Reading a nanobody interface with Coil containing protein

A tryptophan in a loop, beside a methionine and an alanine, is the most distinctive residue of this largely helical site on Coil containing protein. The binder is a nanobody with three variable loops, CDR1 to CDR3. Every structure and binding outcome here is a prediction, with no affinity measurement behind it.

Target sequence: MTPEQKHLEDKLMGVDRNWRGTATNCLYSLESMMRLLDNGVSEYVLKCQVHNMMAWGLGHNAQQAVALAYSMLHNDGTSIPMVRECLVRAISQQKQYIHTLTKED

Starting nanobody: QVQLQESGGGLVQAGGSLRLSCAVSGSISSLKAMDWYRQAPGKQRELVASLLQNGDTLYADSVKGRFTITRDNAKNTVYLQMNSLKPEDTAVYYCHALKLDRGGGYRIDQYWGQGTQVTVSS

Predicted starting complex, target first:
Amino acid sequence: MTPEQKHLEDKLMGVDRNWRGTATNCLYSLESMMRLLDNGVSEYVLKCQVHNMMAWGLGHNAQQAVALAYSMLHNDGTSIPMVRECLVRAISQQKQYIHTLTKED
Amino acid sequence: QVQLQESGGGLVQAGGSLRLSCAVSGSISSLKAMDWYRQAPGKQRELVASLLQNGDTLYADSVKGRFTITRDNAKNTVYLQMNSLKPEDTAVYYCHALKLDRGGGYRIDQYWGQGTQVTVSS
């Protein structure tokens, strides 16, 4: 079940959940990780941060990009430029997801 | 359990082309990403190309414009079309897949093929 589907289920069932706030916190976490990466923090720190970003607040498309970054950081020969590309995509996709939540409210 | 099997490797002259295939034993549409990695002798394994569940692609700078990753959902197969091959493309190429585990959260399961050798002669 995608986060978008879960959001719709909650609305139909009358569940009061701060979906926009949660999605926005995920965006801030992605942007924070981008700053860490650009400041040259260790691969270990990046591994820890990317692990913690897999949450319901990430839209479906952002989850895919974060999962790929996670995989690269946990395999041999990490390509920092490619991890960065994944984060750029995830940030763009998360902004689009947040827009859908704002527009529906 | 996802199983991956590569094929299509071999010896090719520089400037030539080769297409690798990766047969998937599970539903390809449930995977978050299908990837190709490569490992040259004495080097660390590196990501070459990725195909995300939504169709987006990502390529290492060293292969952009030369390699293309695609999938055929009906055949449960992922391809890597490699054009304008260079000796530095010589490596064992591995198919790789990512799946989100449903059990209690966002665990990421990874699956690897056994690899196929690509040798580019000058």

Numbering runs sequentially along each chain and follows no antibody scheme. Target residues are marked as such, and all others are the nanobody's. Each variant is compared with the parent sequence, the best design up to that point, which changes only when substitutions are adopted.

Problem. What is the effect of phenylalanine in place of Leu58, in CDR2?

Solution. Predicted binding is greatly reduced. Leu58 rests against target Met82, Glu85 and Arg89, whereas the variant cannot be placed reliably on the target. A rigid aromatic ring may be too bulky for the space that leucine fills.

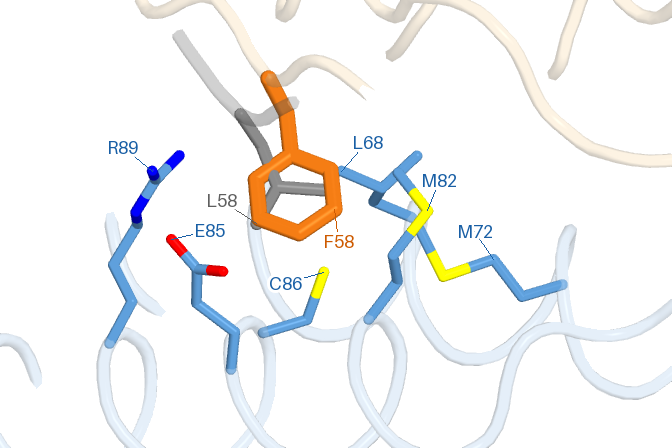
Phenylalanine (orange) in place of Leu58 (gray), with target residues including Met82, Glu85 and Arg89 in blue. The close-ups each come from a single predicted structure, whose polar contacts are dashed; only those that persist from model to model count as bonds in the text.

Problem. What follows from leucine in place of both Asp35 in CDR1 and Asn54 in CDR2?

Solution. The predicted effect is strongly negative, and no dependable complex emerges. Asp35 only grazes target Leu68, while Asn54 hydrogen-bonds to target Asn61 and, through a backbone bond, to target Gln64. Leucine cannot make side-chain hydrogen bonds, but either substitution could be responsible.

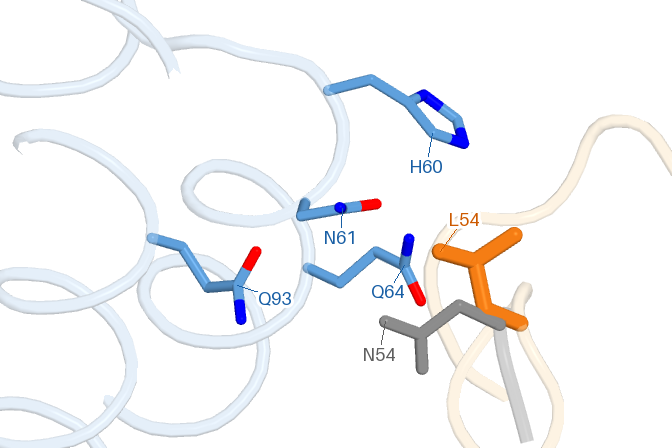
Leucine in place of Asn54, near target His60, Asn61, Gln64 and Gln93.

Problem. How does the design fare with serine in place of Asp56 in CDR2 and tyrosine in place of Leu98 in CDR3?

Solution. Predicted binding is sharply reduced, leaving the binding position uncertain. In the parent sequence, Asp56 hydrogen-bonds to target Gln93, and Leu98 lies against target Ala67, Leu68 and Ser71. Serine may fall short of its partner, or tyrosine may crowd the helix.

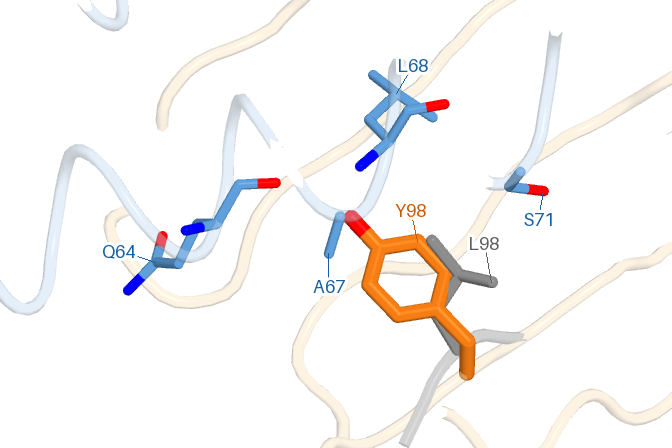
Tyrosine in place of Leu98, overlaid on the earlier design's pose, beside target Ala67, Leu68 and Ser71.

Problem. What comes of alanine in place of Leu52 and phenylalanine in place of Tyr59, both in CDR2?

Solution. Predicted binding is essentially unchanged, so the parent sequence stays. Leu52 contacts target Leu68, whereas alanine contacts target Gln64. Either ring at position 59 merely brushes target Met82. Neither the leucine's bulk nor the tyrosine's hydroxyl appears essential here.

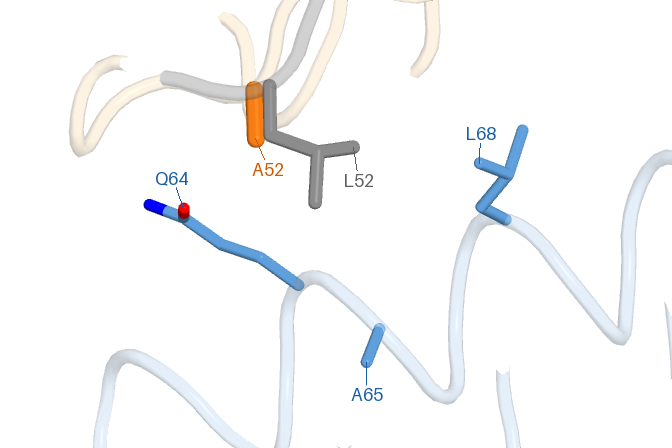
Alanine in place of Leu52, near target Gln64, Ala65 and Leu68.

Problem. What does isoleucine in place of Leu98 do in CDR3?

Solution. Predicted binding is improved, and Ile98 is adopted. Both isomers touch target Ala67, Leu68 and Ser71, so the contacts do not explain the gain. Branching closer to the backbone may fit this mostly nonpolar surface more snugly.

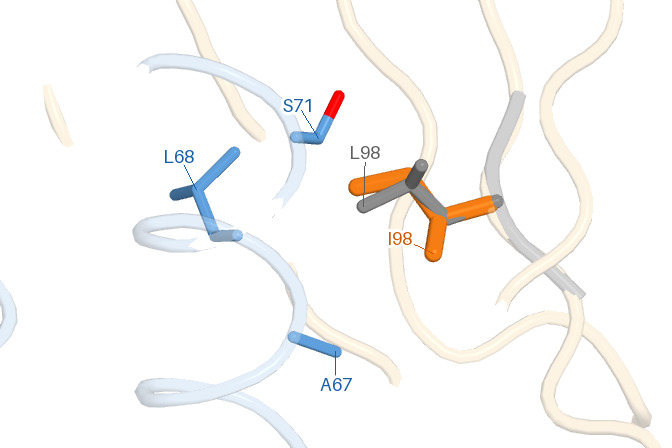
Isoleucine in place of Leu98, beside target Ala67, Leu68 and Ser71.

Problem. What happens with valine in place of Ile98 and glycine in place of Arg102, both in CDR3?

Solution. The predicted effect is negative. Valine, a carbon shorter, keeps target Ala67 but loses target Leu68 and Ser71. Glycine gives up the arginine's hydrogen bond to target Gln63 and makes no lasting contact. Either loss could account for the result.

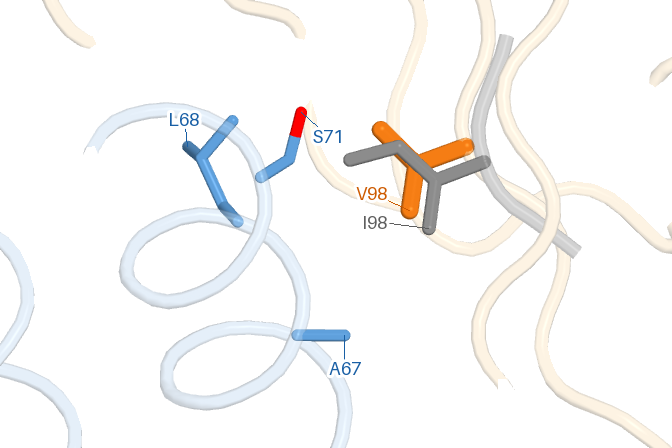
Valine in place of Ile98, beside target Ala67, Leu68 and Ser71.

Problem. How does CDR3 respond to tyrosine in place of Arg102 and valine in place of Ile108?

Solution. The pair improves predicted binding and joins the parent sequence. Tyr102 preserves the hydrogen bond to target Gln63 and adds contact with target Met1, Thr2 and Pro3. Nearby Tyr106 also gains target Pro3. Valine retains target Tyr70 but lacks the isoleucine's contacts with target Met54 and Ala67. The ring's broader coverage is a plausible cause, though neither substitution is tested alone.

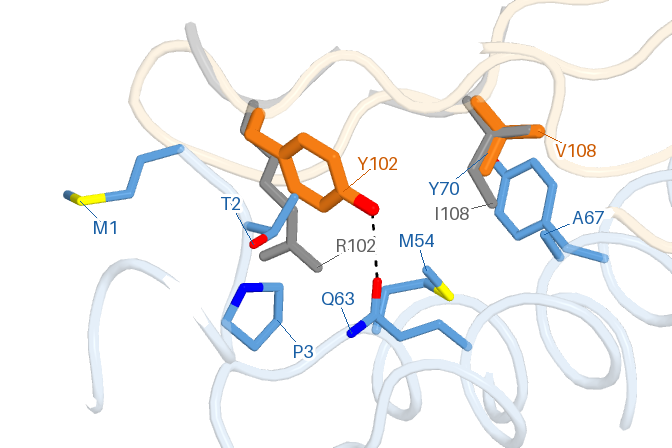
Tyrosine in place of Arg102 and valine in place of Ile108, with target Met1, Pro3, Gln63 and Tyr70.

Problem. What results from aspartate in place of Lys32 in CDR1 and leucine in place of Tyr59 in CDR2?

Solution. The predicted effect is positive, and both are carried forward. In the parent sequence, Lys32 only skims target His60, Gln63 and Gln64. Aspartate sits against that Gln64 and hydrogen-bonds to it, as suits a carboxylate facing an amide. Position 59 remains marginal to target Met82.

Elsewhere, framework Lys64 gains a salt bridge to target Glu85, and Leu100 meets target Gln63 and Gln64. Gln53 and Asn54 lose their backbone bonds with target Gln64, and Asn54 releases target Asn61. The gain may reflect this whole rearrangement.

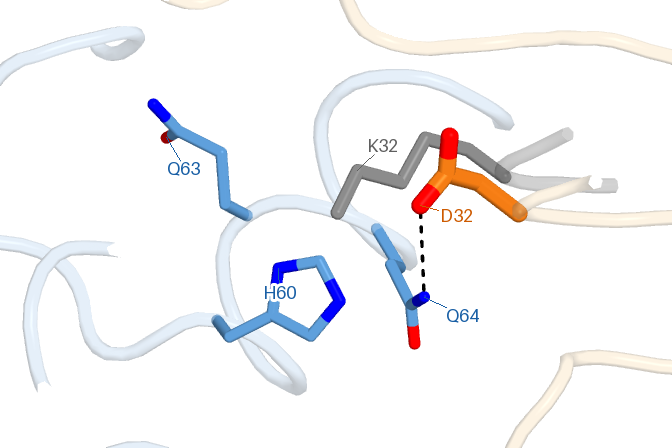
Aspartate in place of Lys32, near target His60, Gln63 and Gln64.

Problem. What is the outcome of isoleucine in place of Thr57 and asparagine in place of Leu59, both in CDR2?

Solution. The predicted effect is about neutral, and neither is kept. Position 57 holds its backbone hydrogen bond to target Arg89, which needs no particular side chain. Asn59 just grazes target Met82 and Glu85. The Lys64 salt bridge disappears, suggesting that it is dispensable.

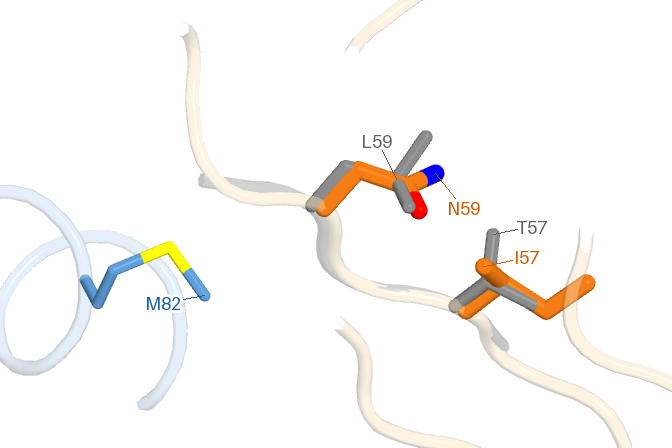
Isoleucine in place of Thr57 and asparagine in place of Leu59, with target Met82.

Problem. What do isoleucine in place of Ala33 in CDR1 and phenylalanine in place of Leu100 in CDR3 bring?

Solution. Predicted binding is much reduced. Ile33 makes fuller contact with target Leu68 than alanine does, but Leu52 loses that residue. Phe100 keeps target Gln63 and trades target Gln64 and Ala67 for target Met54. Tyr106 loses target Gln63, and the salt bridge breaks. The added bulk may displace neighbours, despite some new contacts.

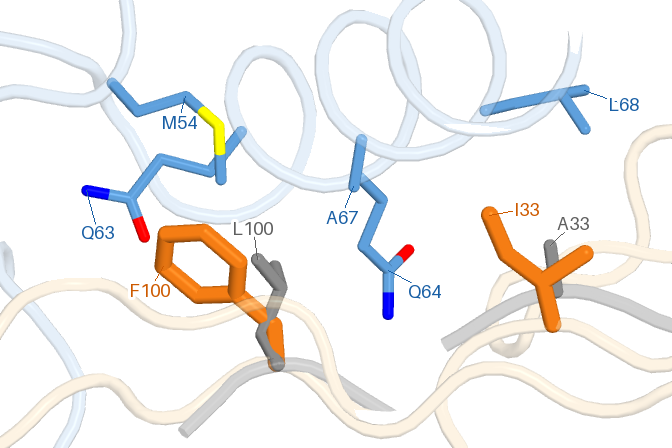
Phenylalanine in place of Leu100 and isoleucine in place of Ala33, with target Met54, Gln63, Gln64 and Leu68.

Problem. How do glutamate in place of Asp32 in CDR1 and phenylalanine in place of Tyr102 in CDR3 perform?

Solution. Together they reduce predicted binding. The longer Glu32 hydrogen-bonds to target His60 as well as Gln64. Phe102 keeps target Met1 and Gln63 but loses target Thr2, Pro3 and the tyrosine's hydrogen bond to target His60. Gln53 also loses its bond to that histidine, and framework Tyr37 its bond to target Asn75. The missing hydroxyl may matter, although glutamate could contribute.

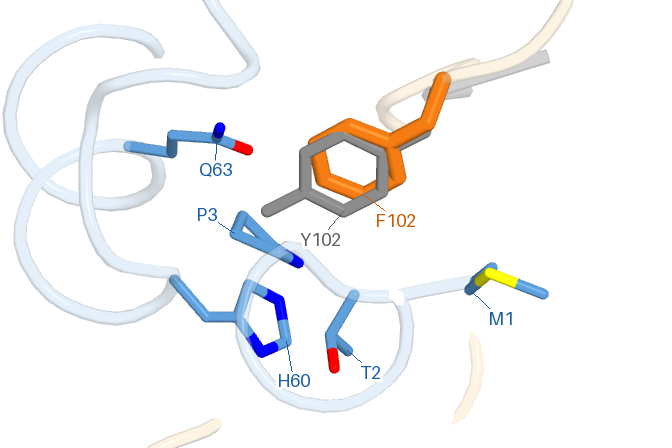
Phenylalanine in place of Tyr102, near target Met1, Thr2, Pro3, His60 and Gln63.

Problem. What happens with leucine in place of both Asp32 in CDR1 and Thr57 in CDR2?

Solution. There is a large negative effect on predicted binding. Leu32 touches target Gln64 but cannot replace the aspartate's hydrogen bond. Leu52 and Leu100 lose that glutamine, and the salt bridge goes. Leu57 keeps the backbone bond to target Arg89, and isoleucine is tolerated there, making position 32 the likelier cause.

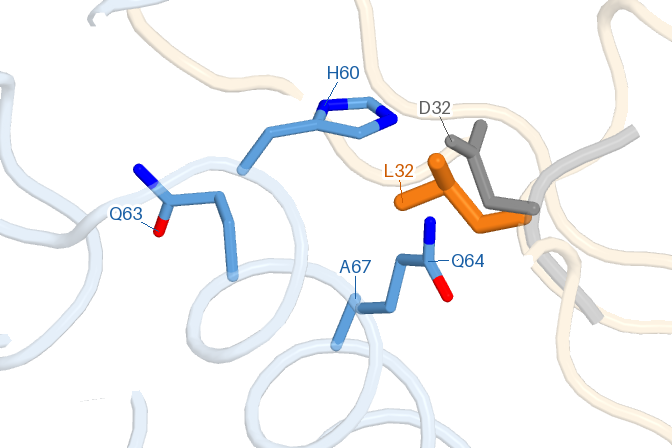
Leucine in place of Asp32, near target His60, Gln63, Gln64 and Ala67.

Problem. What follows from tyrosine in place of Leu100 and phenylalanine in place of Val108, both in CDR3?

Solution. Predicted binding is heavily reduced. Tyr100 exchanges target Gln64 for target Met54, while Phe108 exchanges target Ala67 for target Ser71. Leu52 also loses target Gln64, and the salt bridge is absent. Both rings now meet the same methionine, so crowding is plausible, though neither can be blamed alone.

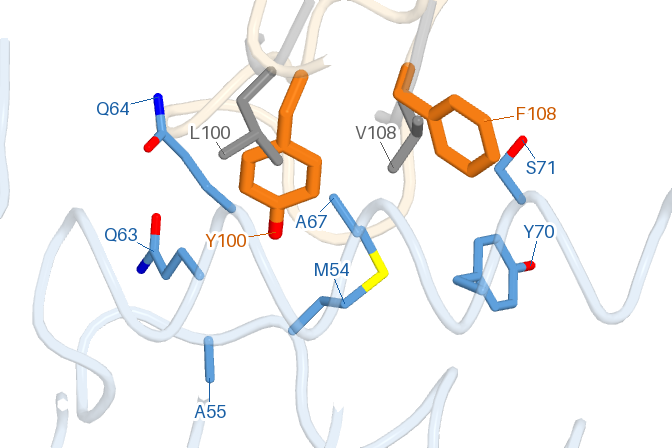
Tyrosine in place of Leu100 and phenylalanine in place of Val108, with target Met54, Gln64, Ala67 and Tyr70.

Problem. What comes of glutamine in place of Ser50 and isoleucine in place of Leu52, both in CDR2?

Solution. The predicted effect is negative. Both positions still touch target Leu68, but Ile52 trades target Gln64 for target Arg89. In the framework, Arg45 gains a hydrogen bond to the backbone of target Asn75, while Tyr37 loses its bond to that residue and Gln44 leaves target Gly77. Gln53 releases target His60. The altered side chains may shift how the nanobody sits.

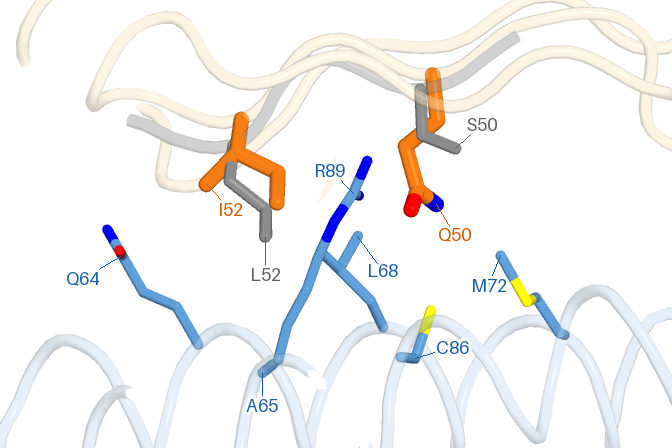
Isoleucine in place of Leu52 and glutamine in place of Ser50, with target Gln64, Leu68 and Arg89.

Problem. What is the effect of lysine in place of Leu52 in CDR2 and glycine in place of Tyr106 in CDR3?

Solution. Predicted binding is greatly reduced, with no trustworthy arrangement of the complex. Tyr106 covers target Met54, Ala55, Trp56 and Gln63 and hydrogen-bonds to the tryptophan's backbone, a role glycine cannot fill. Lysine brings a charge to where Leu52 meets target Gln64 and the nonpolar Leu68. Either change could be costly.

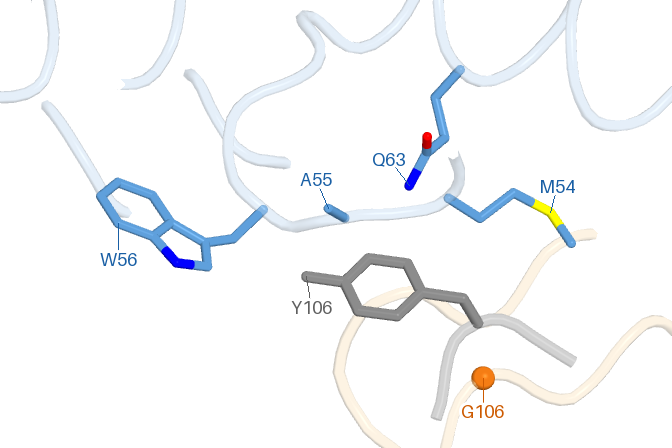
Glycine in place of Tyr106, overlaid on the earlier design's pose, near target Met54, Ala55, Trp56 and Gln63.

Problem. What does glutamine in place of Thr57 do in CDR2?

Solution. It leaves predicted binding roughly unchanged and is not adopted. The backbone bond to target Arg89 persists, Ala33 gains contact with target Leu68, and Gln53 loses its bond to target His60. Position 57 again seems to work through its backbone.

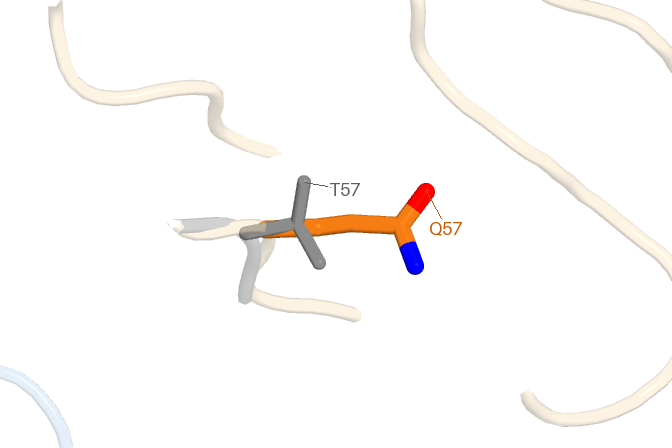
Glutamine in place of Thr57, with no target residue near enough to be drawn.

The best design overall carries Asp32, Leu59, Ile98, Tyr102 and Val108. Its predicted binding is greatly improved over the start, and confidence in the modelled interface is moderate.

Final nanobody: QVQLQESGGGLVQAGGSLRLSCAVSGSISSLDAMDWYRQAPGKQRELVASLLQNGDTLLADSVKGRFTITRDNAKNTVYLQMNSLKPEDTAVYYCHAIKLDYGGGYRVDQYWGQGTQVTVSS

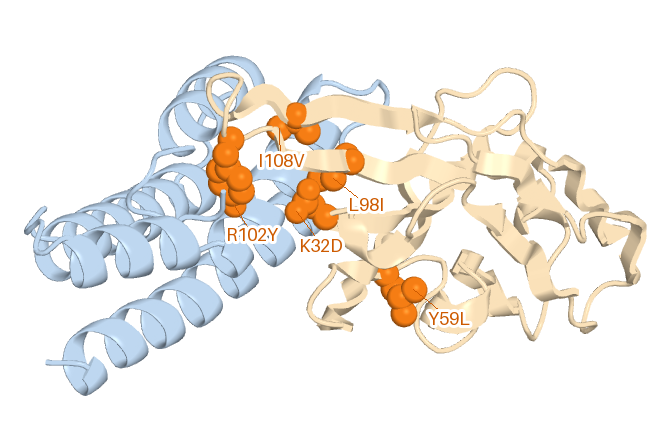
The final complex, with the target pale blue, the nanobody pale orange and side chains that differ from the start as orange spheres.

Along the target helix from Gln63 to Ser71, the predictions favor aliphatic side chains of moderate size: isoleucine at 98, leucine at 100 and valine at 108. They favor tyrosine at 102, reaching the target's N-terminus and His60, and at 106, covering the loop around target Trp56. Aspartate at 32 suits target Gln64, and leucine at 58 suits the surface near target Glu85 and Arg89. Positions 57 and 59 appear more permissive.

The predictions disfavor aromatic rings at 58, 98, 100 and 108, leucine at 32, lysine at 52, and glycine at 102 or 106. Of these warnings, only the one at 58 rests on a single substitution, so the others are more tentative.